# Editing a minibinder against a Paenibacillus diguanylate cyclase

Target, a *Paenibacillus* diguanylate cyclase (possibly a single domain): MEKDVDTYEHSLRVGKLAKSMALMMRLNLAQTRQLVIGCCLHDIGKIYMPDSILKKDTSLTEREWRMMKQHPVLGADILKIHAPEEQAIIDIVEFHHERWNGTGYPYGLSGVDIPEFARICTIIDSFDSMLSDRPYRSGMSLEEAKEELHRHSGTQFDKQYVELFLQMPGEMLHHSYARREGANSTV

Starting binder: MSDEERRRKRERKEAFIEYLKPKLDLFEEVLSGKDSDPFDDVFEDMIEFLRERVRRAERELEEMDRR

This is the structural model for those sequences.
Amino acid sequence: MEKDVDTYEHSLRVGKLAKSMALMMRLNLAQTRQLVIGCCLHDIGKIYMPDSILKKDTSLTEREWRMMKQHPVLGADILKIHAPEEQAIIDIVEFHHERWNGTGYPYGLSGVDIPEFARICTIIDSFDSMLSDRPYRSGMSLEEAKEELHRHSGTQFDKQYVELFLQMPGEMLHHSYARREGANSTV
Amino acid sequence: MSDEERRRKRERKEAFIEYLKPKLDLFEEVLSGKDSDPFDDVFEDMIEFLRERVRRAERELEEMDRR
Repeated sequence: MEKDVDTYEHSLRVGKLAKSMALMMRLNLAQTRQLVIGCCLHDIGKIYMPDSILKKDTSLTEREWRMMKQHPVLGADILKIHAPEEQAIIDIVEFHHERWNGTGYPYGLSGVDIPEFARICTIIDSFDSMLSDRPYRSGMSLEEAKEELHRHSGTQFDKQYVELFLQMPGEMLHHSYARREGANSTV
Repeated sequence: MSDEERRRKRERKEAFIEYLKPKLDLFEEVLSGKDSDPFDDVFEDMIEFLRERVRRAERELEEMDRR
């Protein structure tokens, strides 16, 4: 179970990290737009998920997980209808749960068969998830989350893009998470 | 197109609108309510892009209701 929660706050943080990563990659404006929009919309396919699954506070059953695993394909289908010209964005949405070592979904693609921007999106989304508080655990510190990305580099994540992400100046990361630090530092 | 296909097409448009409209309203509120840095132009472009797609879906839904 996991409720990497499709909130505007999550979408905004992920979009800001995508913009920062685009700067690290020296992407042009068109590519930056594609990465940012795709990362912001990566979970749009969840509109097809029943509220009983989306709002569930406990672990999903195997049947519920099979349904949840359809959201990348369903999200890509939505965008093919409403923005068919945006193939790069569609690819991010469809493939953002593929894992570098081929253990992801929906197709089990591995390595460079996964679109480049989708490989980046999964790093960003996972990093935000690691920092986010859950009912059953507090989020990791920034340093703990960076170490977790490093530990899974070359397996879950494309090593090249983990290395680039981890070179990001702390100022860029703090910018995305300033709200969290302010709340924790008060007393 | 069968009545069932038409109903499913309508439902997909309604779901798209219901998902995006409140999210776009909140994005716009957050961006306008705080001093933003220059890279916010990408988010403003995203909001406009998606609002146009929502307006298109709304017009198509109205057309389906008239027929």

All structures and changes in binding described here are computed, not measured.

## Mutant 1: p.Leu26Phe

Leu26, in the binder's first helix, rests against target Tyr8. Think of p.Leu26Phe as a predicted upgrade to binding. The new ring keeps Tyr8 and also reaches target Glu9 and Leu12, probably covering more of this helical surface than leucine can. The mutant becomes the parent sequence, the design on which further edits are made.

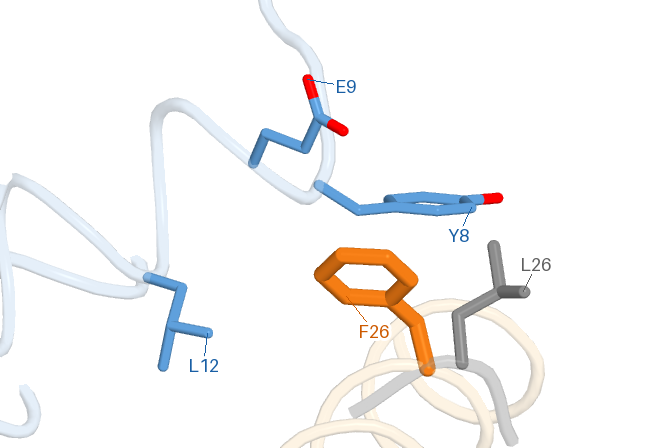
Close-up of p.Leu26Phe with target Tyr8, Glu9 and Leu12, showing the old side chain in gray, the new in orange and target residues in blue. In every panel, a dashed line is a polar contact in that particular model; only those that persist from model to model count as bonds in the text.

## Mutant 2: p.Asp40Glu/p.Phe43Leu

Binder loop residue Asp40 grazes target Lys19, while Phe43, in the second helix, lies against target Leu12, Gly15, Lys16, Lys19 and Val36. It seems from the prediction that this pair, placed in the parent sequence, is highly unfavorable to binding. Neither new residue holds a steady contact. Leucine may be too short to fill the space over Gly15, which has no side chain, although the loop edit could also contribute.

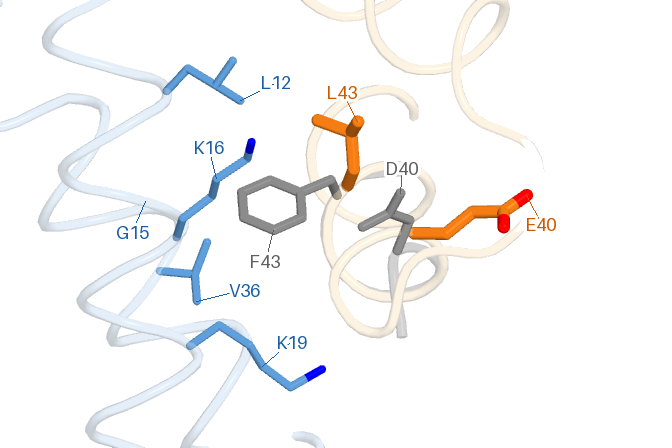
Close-up of p.Asp40Glu/p.Phe43Leu with target Leu12, Gly15, Lys16, Lys19 and Val36.

## Mutant 3: p.Pro22Phe/p.Asp40Gln

Pro22, in the binder's first helix, touches target Tyr8, and Asp40 sits at the fringe of target Lys19. Were the binder to take on both edits, the expected result would be a large loss of binding. Phe22 meets target Asp4 and Tyr8, whereas Gln40 finds no lasting partner. Replacing proline may alter the helix shape, and glutamine removes a negative charge near a lysine; the two effects cannot be separated.

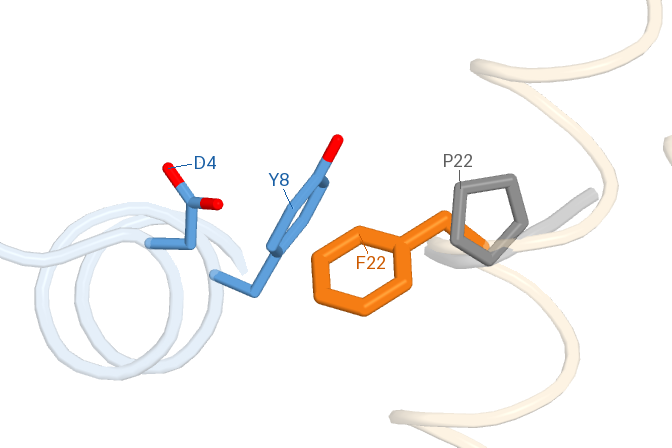
Close-up of p.Pro22Phe with target Asp4 and Tyr8.

## Mutant 4: p.Phe49Asn

Phe49, in the binder's second helix, contacts target Ile37 and Glu86. The predicted binding outlook for p.Phe49Asn is strongly negative. The mutant cannot be placed reliably on the target, so its contacts are unknown. A small polar amide is presumably a poor substitute for a ring that shields Ile37 from water.

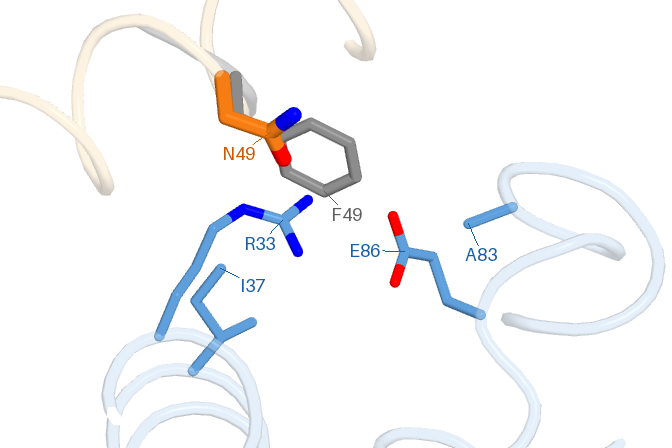
Close-up of p.Phe49Asn with target Arg33, Ile37, Ala83 and Glu86.

## Mutant 5: p.Asp40Trp/p.Phe43Trp

Binder Asp40 only brushes target Lys19, and Phe43 occupies the patch around target Gly15. Think of the two tryptophans as a computed downgrade to binding. Trp40 contacts target Leu12 and Lys16, and Trp43 contacts Leu12, Gly15, Lys16 and Cys40. Meanwhile, the binder's second helix loses the salt bridge from Asp45 to target Arg33 and the contact from Leu50 to target Leu41. The added bulk may disturb how that helix sits.

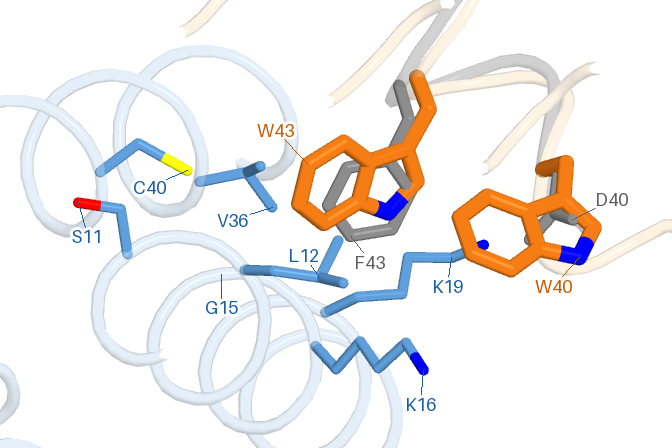
Close-up of p.Asp40Trp/p.Phe43Trp with target Ser11, Leu12, Gly15, Lys16, Lys19, Val36 and Cys40.

## Mutant 6: p.Met46Ile

Met46 extends from the binder's second helix to target Ile37 and Cys40. In the model, p.Met46Ile seems unfavorable to binding when placed in the parent sequence. Isoleucine touches target Val36 instead, and the salt bridge to target Arg33 disappears. Both side chains are hydrophobic, but branched isoleucine probably lacks the reach and flexibility of methionine.

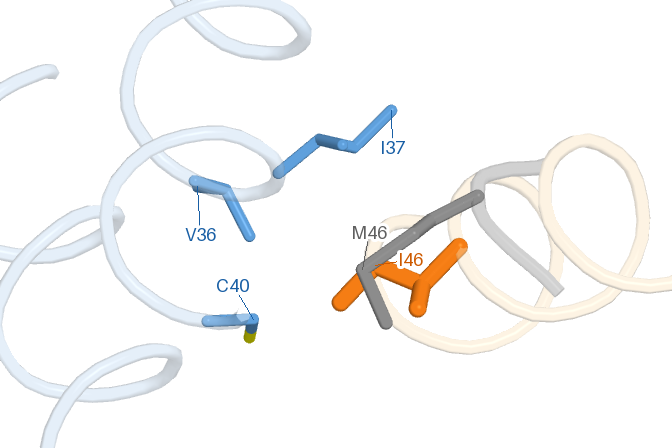
Close-up of p.Met46Ile with target Val36, Ile37 and Cys40.

## Mutant 7: p.Phe16Tyr

Phe16, in the binder's first helix, nestles against target Ile78 and His82. Were the binder to take on p.Phe16Tyr, the predicted result would be a large loss of binding. Tyrosine keeps both partners and adds target Ile44, yet its hydroxyl makes no hydrogen bond to the target. Pushing an unpaired polar group into a largely hydrophobic site is a plausible cost.

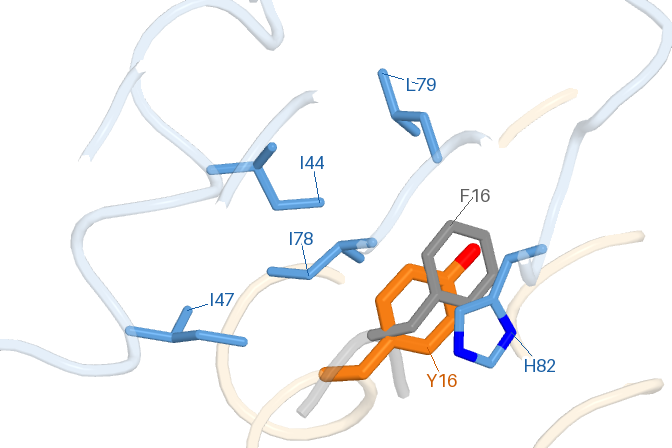
Close-up of p.Phe16Tyr with target Ile44, Ile47, Ile78, Leu79 and His82.

## Mutant 8: p.Pro22Ala/p.Phe27Tyr

In the binder's first helix, Pro22 meets target Tyr8, and Phe27 meets target Ser11 and Leu12. The computed binding outlook for this pair is negative. Ala22 retains Tyr8, while Tyr27 retains Leu12 and forms a hydrogen bond to Ser11. That bond may not repay the cost of taking the hydroxyl out of water, or the loss of proline may be responsible.

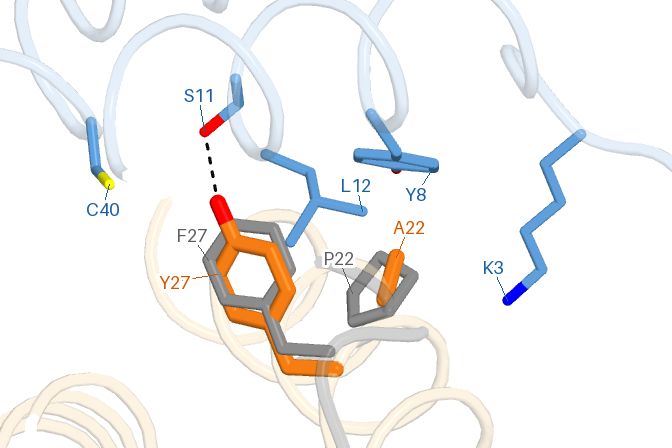
Close-up of p.Pro22Ala/p.Phe27Tyr with target Lys3, Tyr8, Ser11, Leu12 and Cys40.

## Mutant 9: p.Phe16Leu

The parent sequence has its Phe16 ring against target Ile78 and His82. Think of p.Phe16Leu as an expected downgrade to binding. Leucine touches the same residues, so the contacts alone do not explain the result. Taken with the tyrosine mutant, it suggests that the site prefers a side chain both fully nonpolar and as broad as phenylalanine.

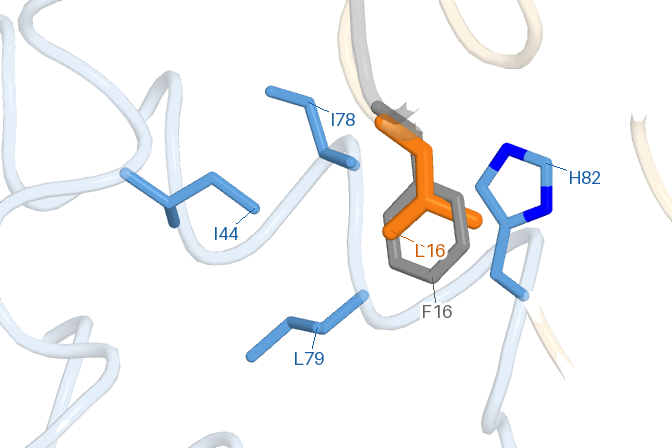
Close-up of p.Phe16Leu with target Ile44, Ile78, Leu79 and His82.

## Mutant 10: p.Arg53Val

Arg53, in the binder's second helix, forms a hydrogen bond to the backbone of target His82 and a salt bridge with target Glu85. Placed in the parent sequence, p.Arg53Val appears unfavorable to predicted binding. Valine only skims target His82 and Ala83. Short and uncharged, it replaces neither polar interaction, which probably accounts for the decline.

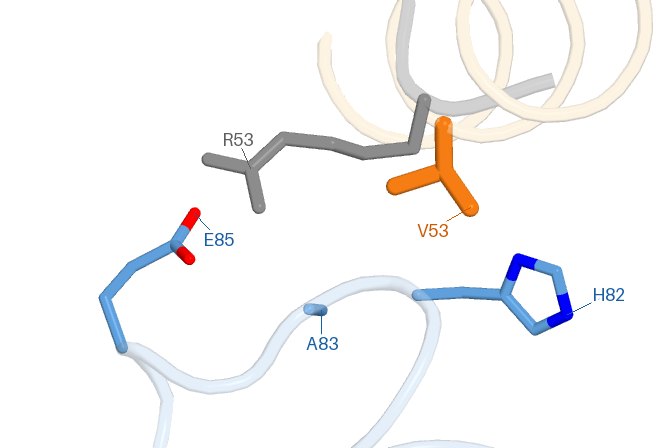
Close-up of p.Arg53Val with target His82, Ala83 and Glu85.

## Mutant 11: p.Ala15Phe/p.Phe39Glu

Ala15, in the binder's first helix, touches target Ile47. Loop residue Phe39 leans on target Lys19 and hydrogen-bonds to it through the backbone. Were the binder to take on both edits, the modelled result would be an improvement in binding. Phe15 covers target Ile47 and Tyr48, while Glu39 makes only a glancing contact with target Leu23. The broader hydrophobic contact may help, as may a negative charge near the target's lysines, but neither edit is tested alone. This mutant becomes the parent sequence.

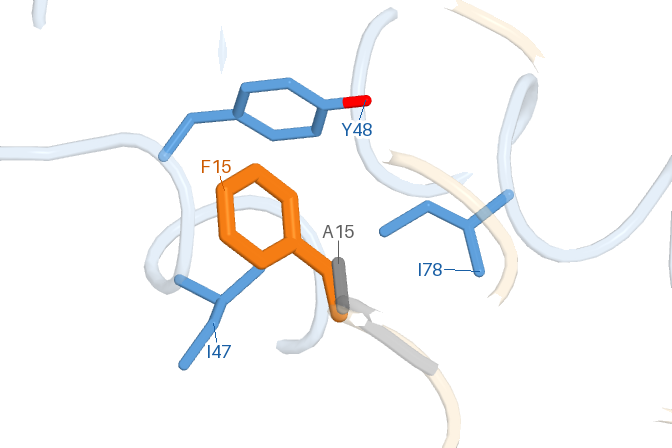
Close-up of p.Ala15Phe with target Ile47, Tyr48 and Ile78.

## Mutant 12: p.Gly33Gln

Gly33, at the end of the binder's first helix, has no steady contact with the target. The predicted binding outlook for p.Gly33Gln is roughly neutral. Glutamine also stays clear of the target, which probably explains the indifference, although binder Leu31 loses touch with target Leu12. The parent sequence keeps glycine.

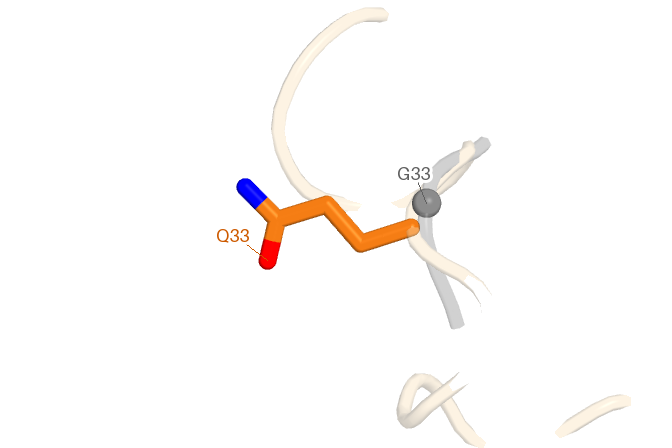
Close-up of p.Gly33Gln, with no target residue near enough to be drawn.

## Mutant 13: p.Arg12Glu/p.Arg53Tyr

Arg12, in the binder's first helix, lies against target Ile81 and makes a backbone hydrogen bond to target His82. Binder Arg53 engages the His82 backbone and target Glu85. Think of this pair as a large predicted downgrade to binding. Glu12 merely grazes target Tyr48, Ile81 and His82. Tyr53 rests on target His82, Ala83 and Glu85, hydrogen-bonding to the last. Removing two positive charges near an acidic target loop may be costly, though this mutant cannot apportion the loss.

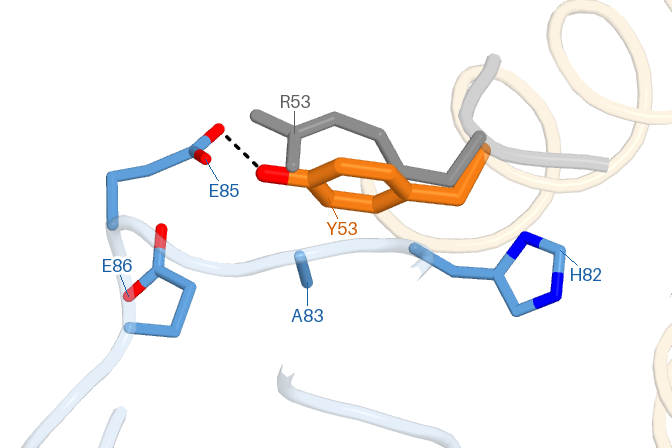
Close-up of p.Arg53Tyr with target His82, Ala83, Glu85 and Glu86.

## Mutant 14: p.Lys13Asn/p.Tyr19Asn

In the binder's first helix, Lys13 contacts target His82, and Tyr19 contacts target Asp43 and Ile44. By the prediction, these edits seem unfavorable to binding in the parent sequence. Asn13 scarcely reaches His82, Asn19 touches target Ile47 instead, and the binder shifts on the target, losing the hydrogen bond from its Arg12. The shorter side chains probably cannot hold the helix in its former position.

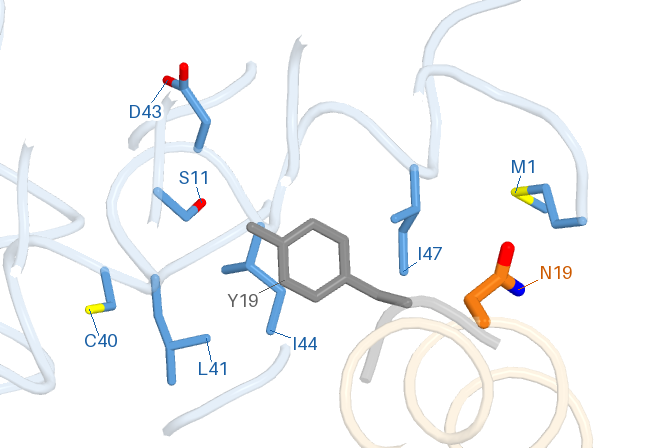
Close-up of p.Tyr19Asn with target Met1, Ser11, Cys40, Leu41, Asp43, Ile44 and Ile47.

## Mutant 15: p.Arg53Tyr

Here binder Arg53, which links the target's His82 backbone and Glu85, is edited alone. Were the binder to take on p.Arg53Tyr, the computed result would be a large loss of binding. Tyrosine lies on target His82, Ala83 and Glu85 and hydrogen-bonds to Glu85 and Glu86, while binder Arg56 picks up a salt bridge to Glu85. Like valine, however, tyrosine gives up the charge and the backbone hydrogen bond at position 53, which appear to matter more. This edit alone could account for the outcome of mutant 13.

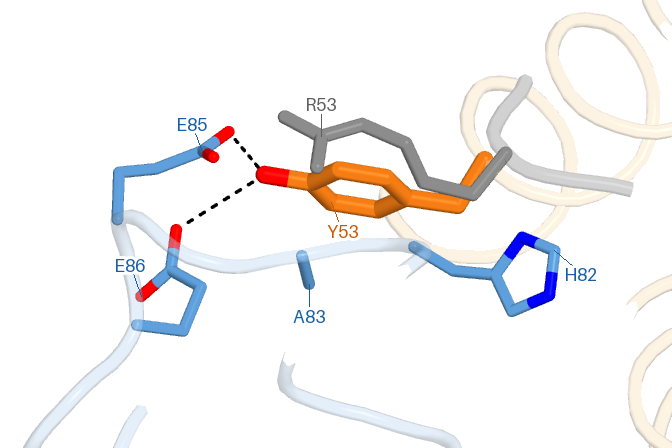
Close-up of p.Arg53Tyr with target His82, Ala83, Glu85 and Glu86.

## Mutant 16: p.Asp45Phe

Asp45, in the binder's second helix, forms a salt bridge with target Arg33. The expected binding outlook for p.Asp45Phe is negative. The ring settles against target Leu29, Arg33 and Ile37, but the salt bridge is gone, and binder Arg12 loses its hold on target Ile81 and His82. The added hydrophobic contact apparently does not make up for these losses.

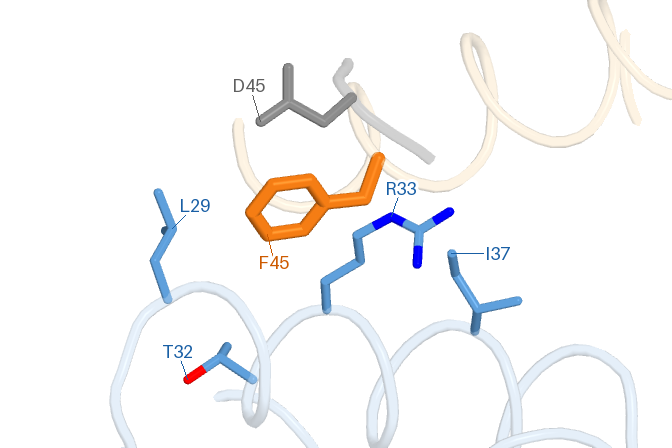
Close-up of p.Asp45Phe with target Leu29, Thr32, Arg33 and Ile37.

## Mutant 17: p.Leu20Phe/p.Arg53Tyr

Leu20, in the binder's first helix, lightly touches target Leu41, and binder Arg53 bonds to target His82 and Glu85. Think of this combination as a large downgrade to predicted binding. Phe20 contacts target Leu41 and Ile44, and Tyr53 again hydrogen-bonds to target Glu85 and Glu86. Because p.Arg53Tyr alone fares similarly, it is the likely cause. Phe20 does not rescue it, and its own effect remains unknown.

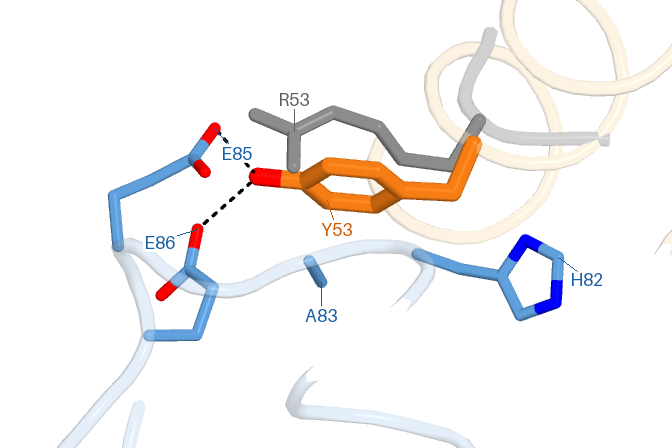
Close-up of p.Arg53Tyr with target His82, Ala83, Glu85 and Glu86.

## The final design and what the target favors

The best design is mutant 11, which carries p.Ala15Phe/p.Leu26Phe/p.Phe39Glu. It has a confidently modelled interface and is predicted to bind far better than the starting binder.

Final binder: MSDEERRRKRERKEFFIEYLKPKLDFFEEVLSGKDSDPEDDVFEDMIEFLRERVRRAERELEEMDRR

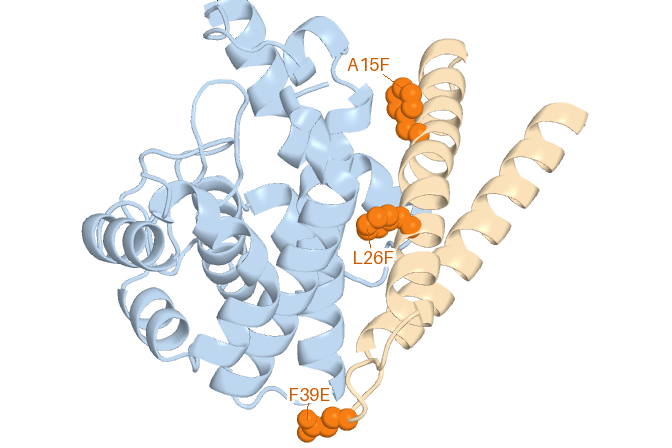
The final complex, with the target in pale blue, the binder in pale orange and side chains that differ from the start as orange spheres.

The predictions favor large nonpolar side chains along both binder helices. In the first, Phe26 covers target Tyr8 and Glu9, and Phe16 fits against Ile78 and His82. In the second, flexible Met46 reaches target Ile37 and Cys40, and position 49, near Ile37 and Glu86, prefers phenylalanine to asparagine. Paired edits give less direct support for Phe15 over target Ile47 and Tyr48, Tyr19 against Asp43 and Ile44, Phe27 beside Ser11 and Leu12, and Phe43 over Gly15.

Around this core, the predictions favor complementary charges: binder Arg53 for target Glu85 and the His82 backbone, and binder Asp45 for target Arg33. Acidic loop residues may also suit the target's lysines, with binder Asp40 pairing with Lys19 in the final model.

The predictions disfavor shrinking the core rings, adding a hydroxyl at position 16, branching the side chain at position 46, and trading either second-helix salt bridge for an uncharged residue. Extra contacts often accompany weaker predicted binding, so a larger side chain is most promising where it extends a hydrophobic patch and leaves those charge pairs intact.